Student: One glutamate stands out in this site, on an acidic helix facing the antibody's CDR-H3 loop. The target is a DUF86 domain-containing protein from Thermococci, possibly just one domain of it: MKIKELLELVDEAIANVKIAIVSNKQRIFESPHTSWEFTKRSLELEDELDRLNKIKDYLSSFEPEEDAEKKFSKEELEELLEYLTLLREMRTHEF

The starting antibody Fv is: VH: QVQLVQSGAEVKKPGASVKVSCKASGYLGDVGSIHWVRQAPGQGLEWMGYIDHNKREIKYNEKFRGKATMTSDTSASTAYMELSSLRSDDTAVYYCARATLSKYYFGYWGQGTTVTVSS VL: DIVMTQSPSTLSASVGDRVTITCKASQDISSELAWYQQKPGKAPKLLISDASTLRSGVPSRFSGSGSGTEFTLTISSLQPDDFATYFCQQYYGLPLTFGQGTKLEIK

The two are predicted to dock like this:
């Protein structure tokens, strides 16, 4: 697996979280009696986005064509892929 | 390559306070949650709480609320735990540990910091 | 709080033995359970996550099973390096809780 392939997964997760933020902000506007819950959710999603941006910055310090297995342990790659897969599987669901 | 390095052993008198540090390095060292776990001499493990700077979130085990204060300095990739009003039964080894990004089990642990409280 | 109860508290065994350690949860925790090994003066080492997933670098003689409320750690052929204390930990809910530990001693 190349670093650029990891970056593609991170960018997909970022896009999904950004879509969820926009959708959740629309719900705040449309549902005043539940707006506290959607406001709290929006803050949680923005925190997740900040984490993803930090991961992206770190991966971007490597050459895109480098093998990820040379830069990360098997454990580190499994943790990262599990996290990104969770975010991808949720992209078609409400956040 | 994730490493957690804790500050050294402390000897304190009752009523004092202590601040233990946990410096994270390597991949994901500053993007996950840092948890604190105590182990009294000859005893099991007790979870004390965590700090997750990215989520702006601190959670305490209610047993340690008011005893422990958790903070972080993200520019130094360091988490801190301060124990106040020390008593002899606060004598323990205090570990920091990093949870995974998605689940709260611990693949990476600091070496532990022994805090001894004696008069 | 979710109470995790390990049995036995102490286990004496010989090299080559098959040993089993049980961990019971006070409520259904699905499969959100980890196992750790701890040697004197050392931090715990993660062996198993998700009840049965063997972590990278852990010998294949270790295995875990169970779901819901009852979980087991098995060592199929005990080696000298395996004499240690073992803890289970649930991560289904906060506060996170550990079992009281099982000390595995040389018989």
């Amino acid at each position: 697996m190349k670093i650029k392939e990891l970056l593609e997964l991170v960018d997909e997760a970022i896009a999904n979280v950004k879509i969820a933020i926009v959708s959740n902000k629309q719900r705040i506007f449309e549902s005043p009696h539940t707006s506290w819950e959607f406001t709290k959710r929006s803050l949680e999603l923005e925190d997740e986005l900040d984490r993803l941006n930090k991961i992206k910055d770190y991966l971007s310090s490597f050459e895109p064509e480098e093998d990820a297995e040379k830069k990360f342990s098997k454990e580190e790659l499994e943790e990262l892929l599990e996290y990104l897969t969770l975010l991808r599987e949720m992209r078609t669901h409400e956040f | 390559q994730v490493q957690l390095v804790q500050s050294g052993a402390e000897v304190k008198k009752p009523g004092a306070s202590v601040k233990v540090s946990c410096k994270a390095s390597g991949y994901l060292g500053d993007v996950g949650s840092i948890h604190w776990v105590r182990q009294a001499p000859g005893q099991g493990l007790e979870w004390m709480g965590y700090i997750d700077h990215n989520k702006r979130e601190i959670k305490y085990n209610e047993k340690f609320r008011g005893k422990a204060t958790m903070t972080s300095d993200t520019s130094a990739s360091t988490a801190y735990m301060e124990l106040s009003s020390l008593r002899s039964d606060d004598t323990a080894v205090y570990y920091c540990a990093r949870a995974t990004l998605s689940k709260y089990y611990f693949g990476y642990w600091g070496q532990g910091t022994t805090v001894t409280v004696s008069s | 709080d979710i109470v995790m109860t390990q049995s036995p508290s102490t286990l004496s065994a010989s090299v080559g033995d098959r040993v089993t350690i049980t961990c019971k949860a006070s409520q259904d925790i699905s499969s959100e359970l980890a196992w750790y090994q701890q040697k004197p003066g050392k931090a715990p080492k993660l062996l198993i996550s998700d009840a049965s997933t063997l972590r990278s670098g852990v010998p294949s003689r270790f295995s875990g099973s169970g779901s819901g409320t009852e979980f087991t750690l098995t060592i199929s052929s005990l080696q000298p390096d395996d004499f240690a204390t073992y803890f289970c930990q649930q991560y289904y809910g906060l506060p996170l809780t550990f079992g009281q530990g099982t000390k595995l001693e040389i018989k």

How do they meet?

Tutor: That glutamate is E79, which forms a salt bridge with HC R98. On another helix, target R51 pairs with HC D52. HC and LC mark the antibody's heavy and light chains, unmarked residues are the target's, and numbering is sequential along each chain. All structures and outcomes here are computed predictions of the interface, not measurements. Each step is compared with the parent, the best design so far.

Student: The first step combines HC S102F with LC R55H/S56R. HC S102 grazes L86, LC R55 forms a salt bridge with E75, and LC S56 brushes K74 and E75. What happens?

Tutor: Predicted affinity is far lower, so the start remains the parent. No reliable pose emerges. Added bulk or a lost salt bridge could be responsible, but the mutations cannot be separated.

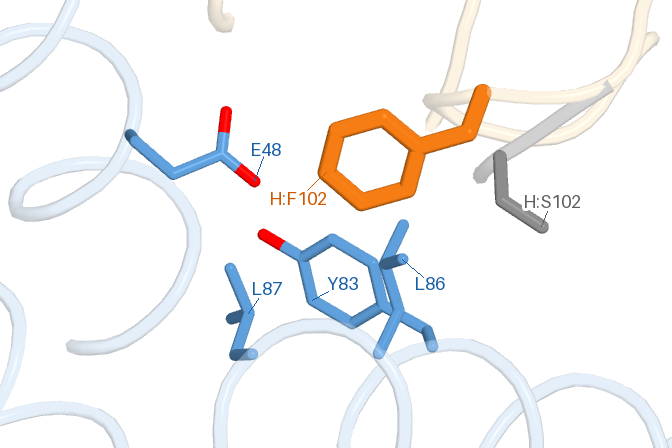
HC S102F is overlaid on the parent's pose near E48, Y83, L86 and L87, with the old side chain gray, the new one orange and target residues blue. The close-ups each come from a single predicted structure, whose polar contacts are dashed; a bond that most other predictions lack is treated as absent in the text.

Student: What about HC R56H, in CDR-H2? The arginine forms a salt bridge with D47.

Tutor: Predicted binding is about the same, and the parent stays. Histidine makes no lasting contact, which suggests that this bridge contributes little.

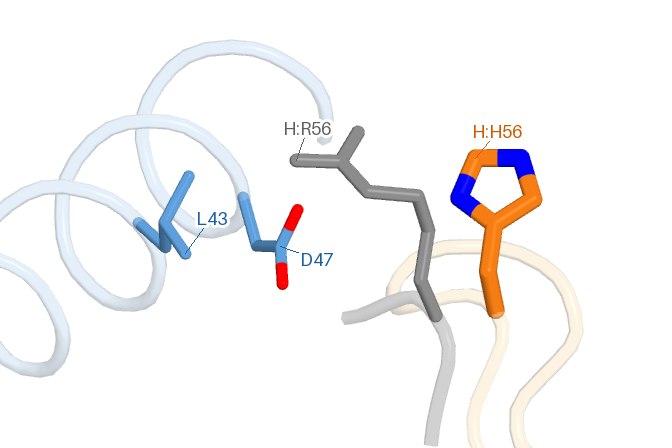
HC R56H is shown with target L43 and D47.

Student: Next is HC V31L/S102A/G107L. In CDR-H1, HC V31 touches K54 and has a backbone hydrogen bond with R51. In CDR-H3, HC S102 grazes L86 and HC G107 has no stable contact.

Tutor: This is predicted to boost binding and becomes the parent. HC L31 keeps the valine's contacts and adds I55, HC A102 rests against E82 and Y83, and HC L107 reaches E79. Fuller packing probably helps, though no single mutation can take the credit.

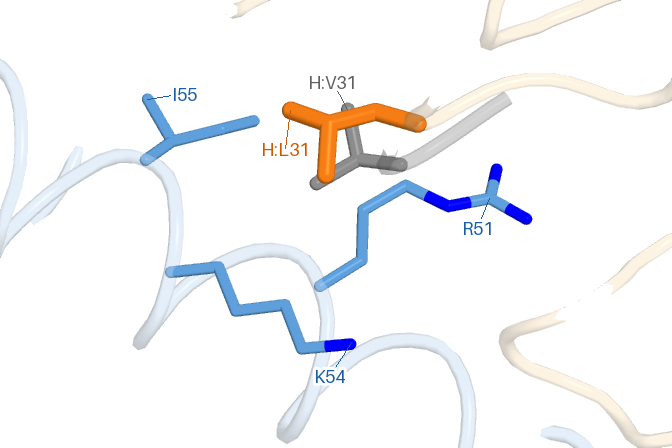
HC V31L is shown with target R51, K54 and I55.

Student: And HC K103L? That CDR-H3 lysine only skims E82.

Tutor: It is predicted to bind more weakly and is dropped. The leucine meets R51 and I55 in a different pose. The lysine's charge may help orient the loop toward the acidic helix.

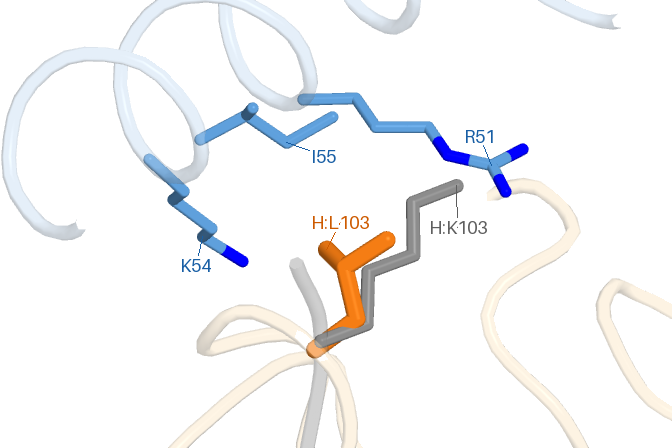
HC K103L appears near R51, K54 and I55, with the parent overlaid on the new pose.

Student: HC L101 lies against R51, E79 and Y83, with backbone hydrogen bonds to R51 and E79. What does HC L101Y do?

Tutor: It is predicted to diminish binding greatly, so leucine stays. The pose shifts, and tyrosine hydrogen-bonds to E48 while still touching Y83. Its ring probably cannot fit where leucine sits.

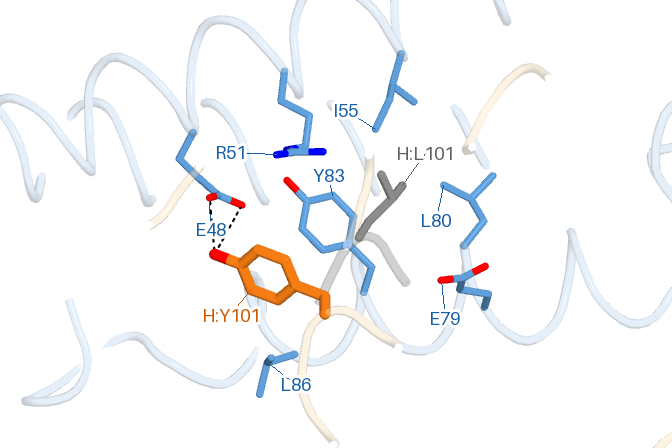
HC L101Y is shown among target residues including E48, R51, E79 and Y83.

Student: How about HC A102R, replacing the alanine against E82 and Y83?

Tutor: Predicted affinity is lower, and alanine is retained. Arginine finds a salt bridge with E89, but the pose moves and HC V2 loses E76. A small residue seems to suit this close approach better.

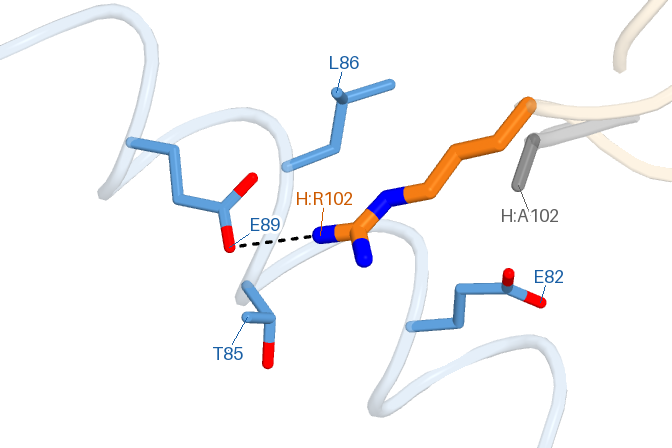
HC A102R appears near E82, T85, L86 and E89, with the parent overlaid on the new pose.

Student: HC T100S removes a methyl group from a CDR-H3 residue that leans on E79. Does it matter?

Tutor: The variant is predicted to bind more tightly and is the new parent. Serine hardly reaches E79, but LC R55 gains a salt bridge with E82, and LC S56 a backbone hydrogen bond with E78. Less bulk may let the light chain settle against the helix.

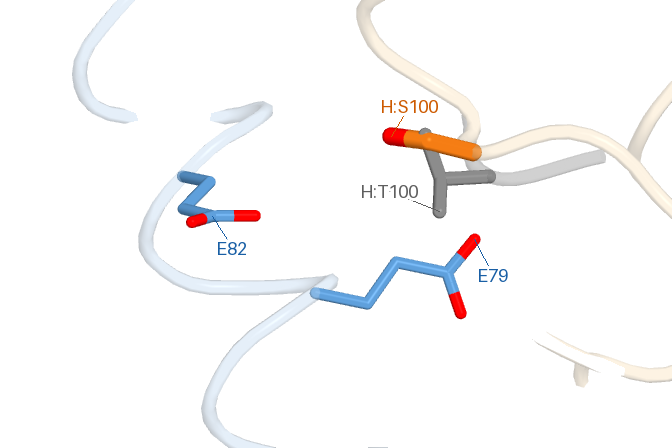
HC T100S is shown with target E79 and E82.

Student: HC L107 also rests on E79. What if HC L107K puts a positive charge there?

Tutor: That is predicted to diminish binding, so it is not kept. Lysine still touches E79, and adds a salt bridge with E78 and a hydrogen bond to the backbone of E75. Those contacts don't explain the result; perhaps partly burying the charge costs more than they return.

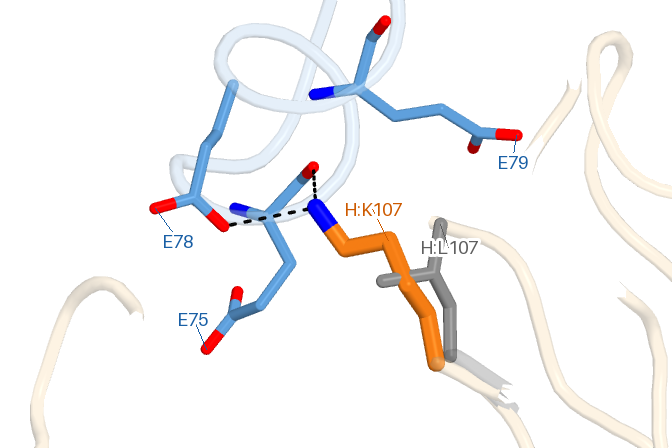
HC L107K is shown with target E75, E78 and E79.

Student: In CDR-H2, the parent's HC N54 hydrogen-bonds to target K54. How does HC N54L fare?

Tutor: Predicted affinity is higher, and the mutation carries forward. Leucine lies along R51 and K54, while HC Y27 and HC L31 also gain packing against K54. Arginine and lysine have long hydrocarbon stems, which probably make good partners for leucine.

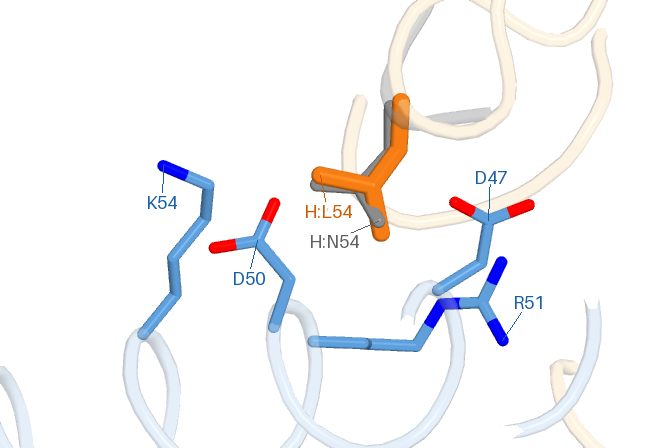
HC N54L is shown with target D47, D50, R51 and K54.

Student: What about HC Y108K? This CDR-H3 tyrosine hydrogen-bonds to E79.

Tutor: The variant is predicted to bind more weakly, so tyrosine stays. Lysine finds no steady partner, HC Q1 loses S73, and HC V2 loses E76. The rigid ring may hold its hydroxyl in place in a way that a flexible charge cannot imitate.

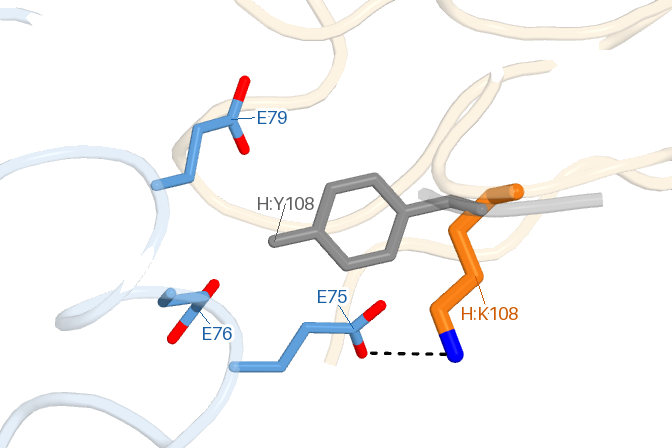
HC Y108K is shown with target E75, E76 and E79.

Student: HC L101N puts a polar residue of similar size in place of the leucine touching R51, E79 and Y83. What follows?

Tutor: Predicted affinity is much lower, and the parent stands. In a shifted pose, asparagine only brushes E82, Y83 and L86. Together with the tyrosine result, this suggests that both shape and nonpolar character matter here.

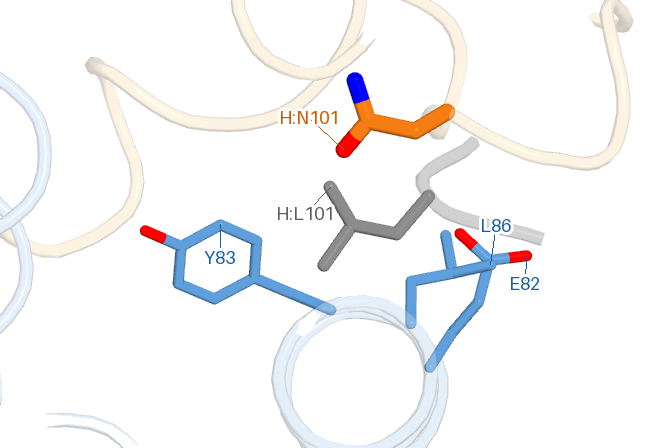
HC L101N appears near E82, Y83 and L86, with the parent overlaid on the new pose.

Student: And LC Y92L, in CDR-L3, where tyrosine has no consistent target contact?

Tutor: Predicted binding is essentially unchanged, so the parent remains. Leucine makes no steady contact either, as one might expect away from the interface.

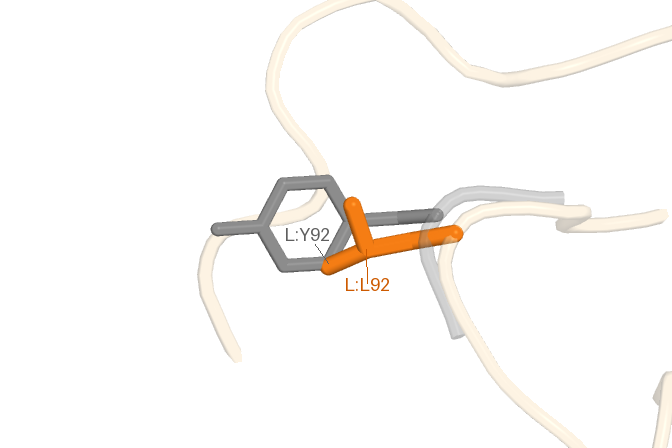
LC Y92L is shown with no target residue near enough to draw.

Student: The next step joins HC D30S/H53E with LC Y92L. The heavy-chain positions are in CDR-H1 and CDR-H2, and none of the old residues steadily touches the target.

Tutor: Together they are predicted to boost binding, and all enter the parent. The new residues make no steady contact either, although HC L54 now reaches D47. Since LC Y92L alone is neutral, the heavy-chain pair may be responsible, but the contacts offer little explanation.

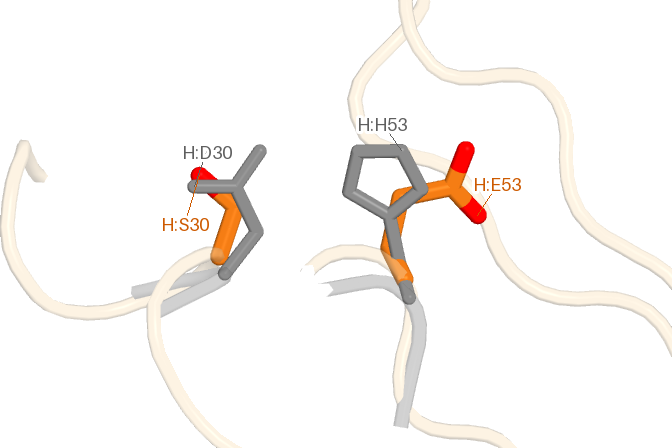
HC D30S/H53E is shown with no target residue near enough to draw.

Student: What about HC R98N/S100R/L101I? HC R98 bridges to E79, HC S100 grazes it, and HC L101 sits among R51, E79 and Y83.

Tutor: This is predicted to bind far more weakly and is discarded. There is no trustworthy pose to inspect. Removing a salt bridge, adding bulk and changing the leucine's branching could each disturb the fit around E79.

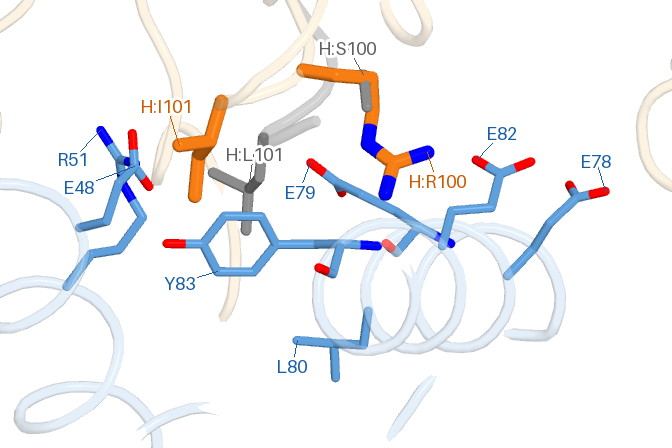
HC S100R/L101I is overlaid on the parent's pose near target residues including R51, E79, E82 and Y83.

Student: HC L101N comes up again on the current parent, where leucine still touches R51, E79 and Y83. What is the result?

Tutor: Again it is predicted to diminish binding sharply, and leucine stays. The pose shifts, leaving asparagine against L86. The intervening mutations apparently do not compensate for losing leucine's packing.

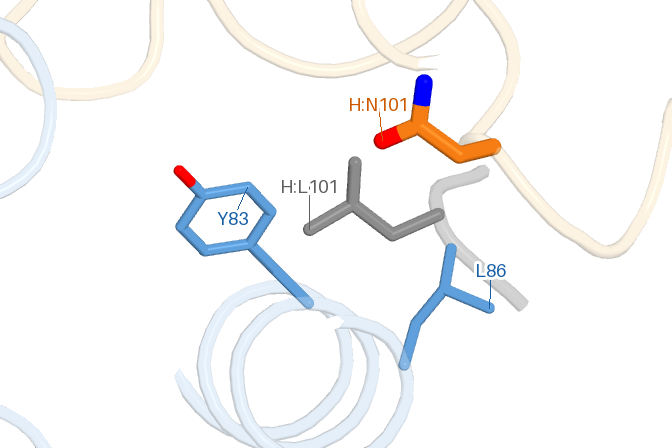
HC L101N appears near Y83 and L86, with the parent overlaid on the new pose.

Student: And HC S100Y, where serine only just reaches E79?

Tutor: Predicted affinity is far lower, so serine is kept. No dependable pose is found. With serine favored over threonine and tyrosine strongly disfavored, limited room is the likely reason.

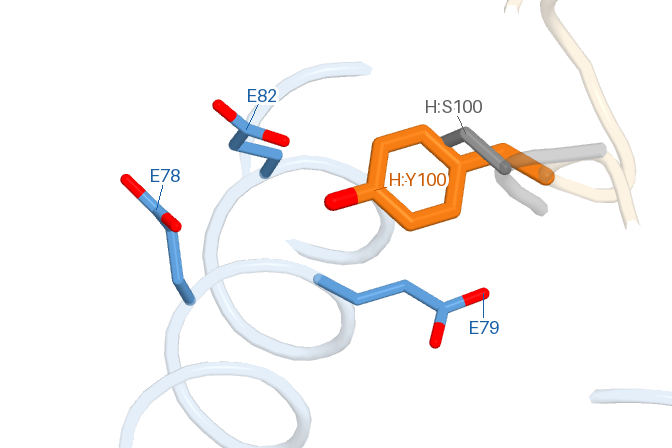
HC S100Y is overlaid on the parent's pose near E78, E79 and E82.

Student: What of HC Y27K/R98N with LC S56N? HC Y27 touches Y58 and hydrogen-bonds to the backbone of K54, HC R98 pairs with E79, and LC S56 hydrogen-bonds to E78.

Tutor: The combination is predicted to bind much more weakly, leaving the parent in place. HC K27 keeps Y58 but loses the hydrogen bond, HC N98 has no stable contact, and LC N56 touches K74 while bonding to E78. Losing the E79 salt bridge is a plausible cause, but HC R98N never appears alone.

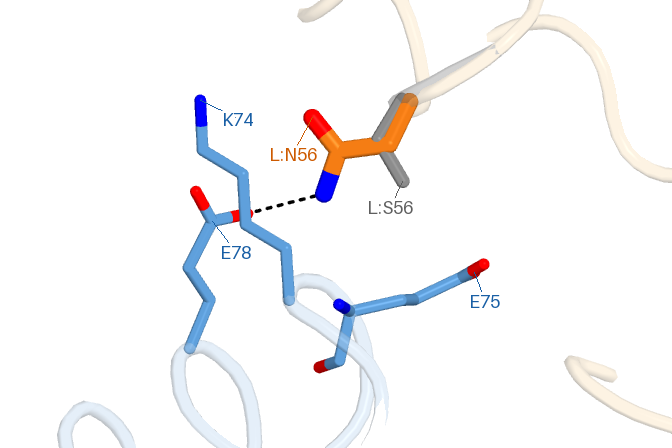
LC S56N appears near K74, E75 and E78, with the parent overlaid on the new pose.

Student: Which design is best overall?

Tutor: The one carrying HC D30S/V31L/H53E/N54L/T100S/S102A/G107L and LC Y92L. Its predicted affinity is far higher than the start's, and its interface is modelled with confidence: VH: QVQLVQSGAEVKKPGASVKVSCKASGYLGSLGSIHWVRQAPGQGLEWMGYIDELKREIKYNEKFRGKATMTSDTSASTAYMELSSLRSDDTAVYYCARASLAKYYFLYWGQGTTVTVSS VL: DIVMTQSPSTLSASVGDRVTITCKASQDISSELAWYQQKPGKAPKLLISDASTLRSGVPSRFSGSGSGTEFTLTISSLQPDDFATYFCQQYLGLPLTFGQGTKLEIK

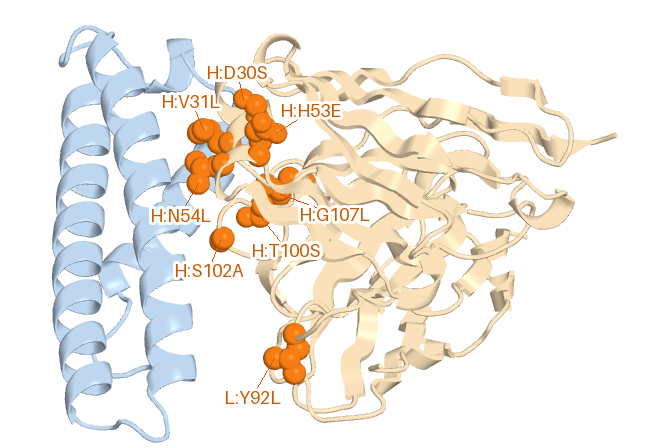
The final complex shows the target in pale blue and the antibody in pale orange, with side chains that differ from the start as orange spheres.

Student: So what does this target want from a binder?

Tutor: The predictions favor a close fit around E79, with a salt bridge from HC R98, a hydrogen bond from HC Y108, and packing from leucines at HC 101 and HC 107. HC L101, which also reaches R51 and Y83, has the clearest support. Its neighbors do best small, with serine at HC 100 and alanine at HC 102.

Along R51, K54 and I55, they favor nonpolar contact from HC L31 and HC L54, alongside HC D52 pairing with R51 and HC Y27 against Y58. On the acidic helix, LC R55 and LC S56 supply charge and hydrogen bonds around E78 and E82.

They argue against bulk at HC 100 or HC 102, a polar or aromatic replacement for HC L101, and trading HC K103 for leucine. They also discourage adding positive charge just because the surface is acidic: at HC 102, HC 107 and HC 108 it lowers predicted affinity, even where a new salt bridge forms.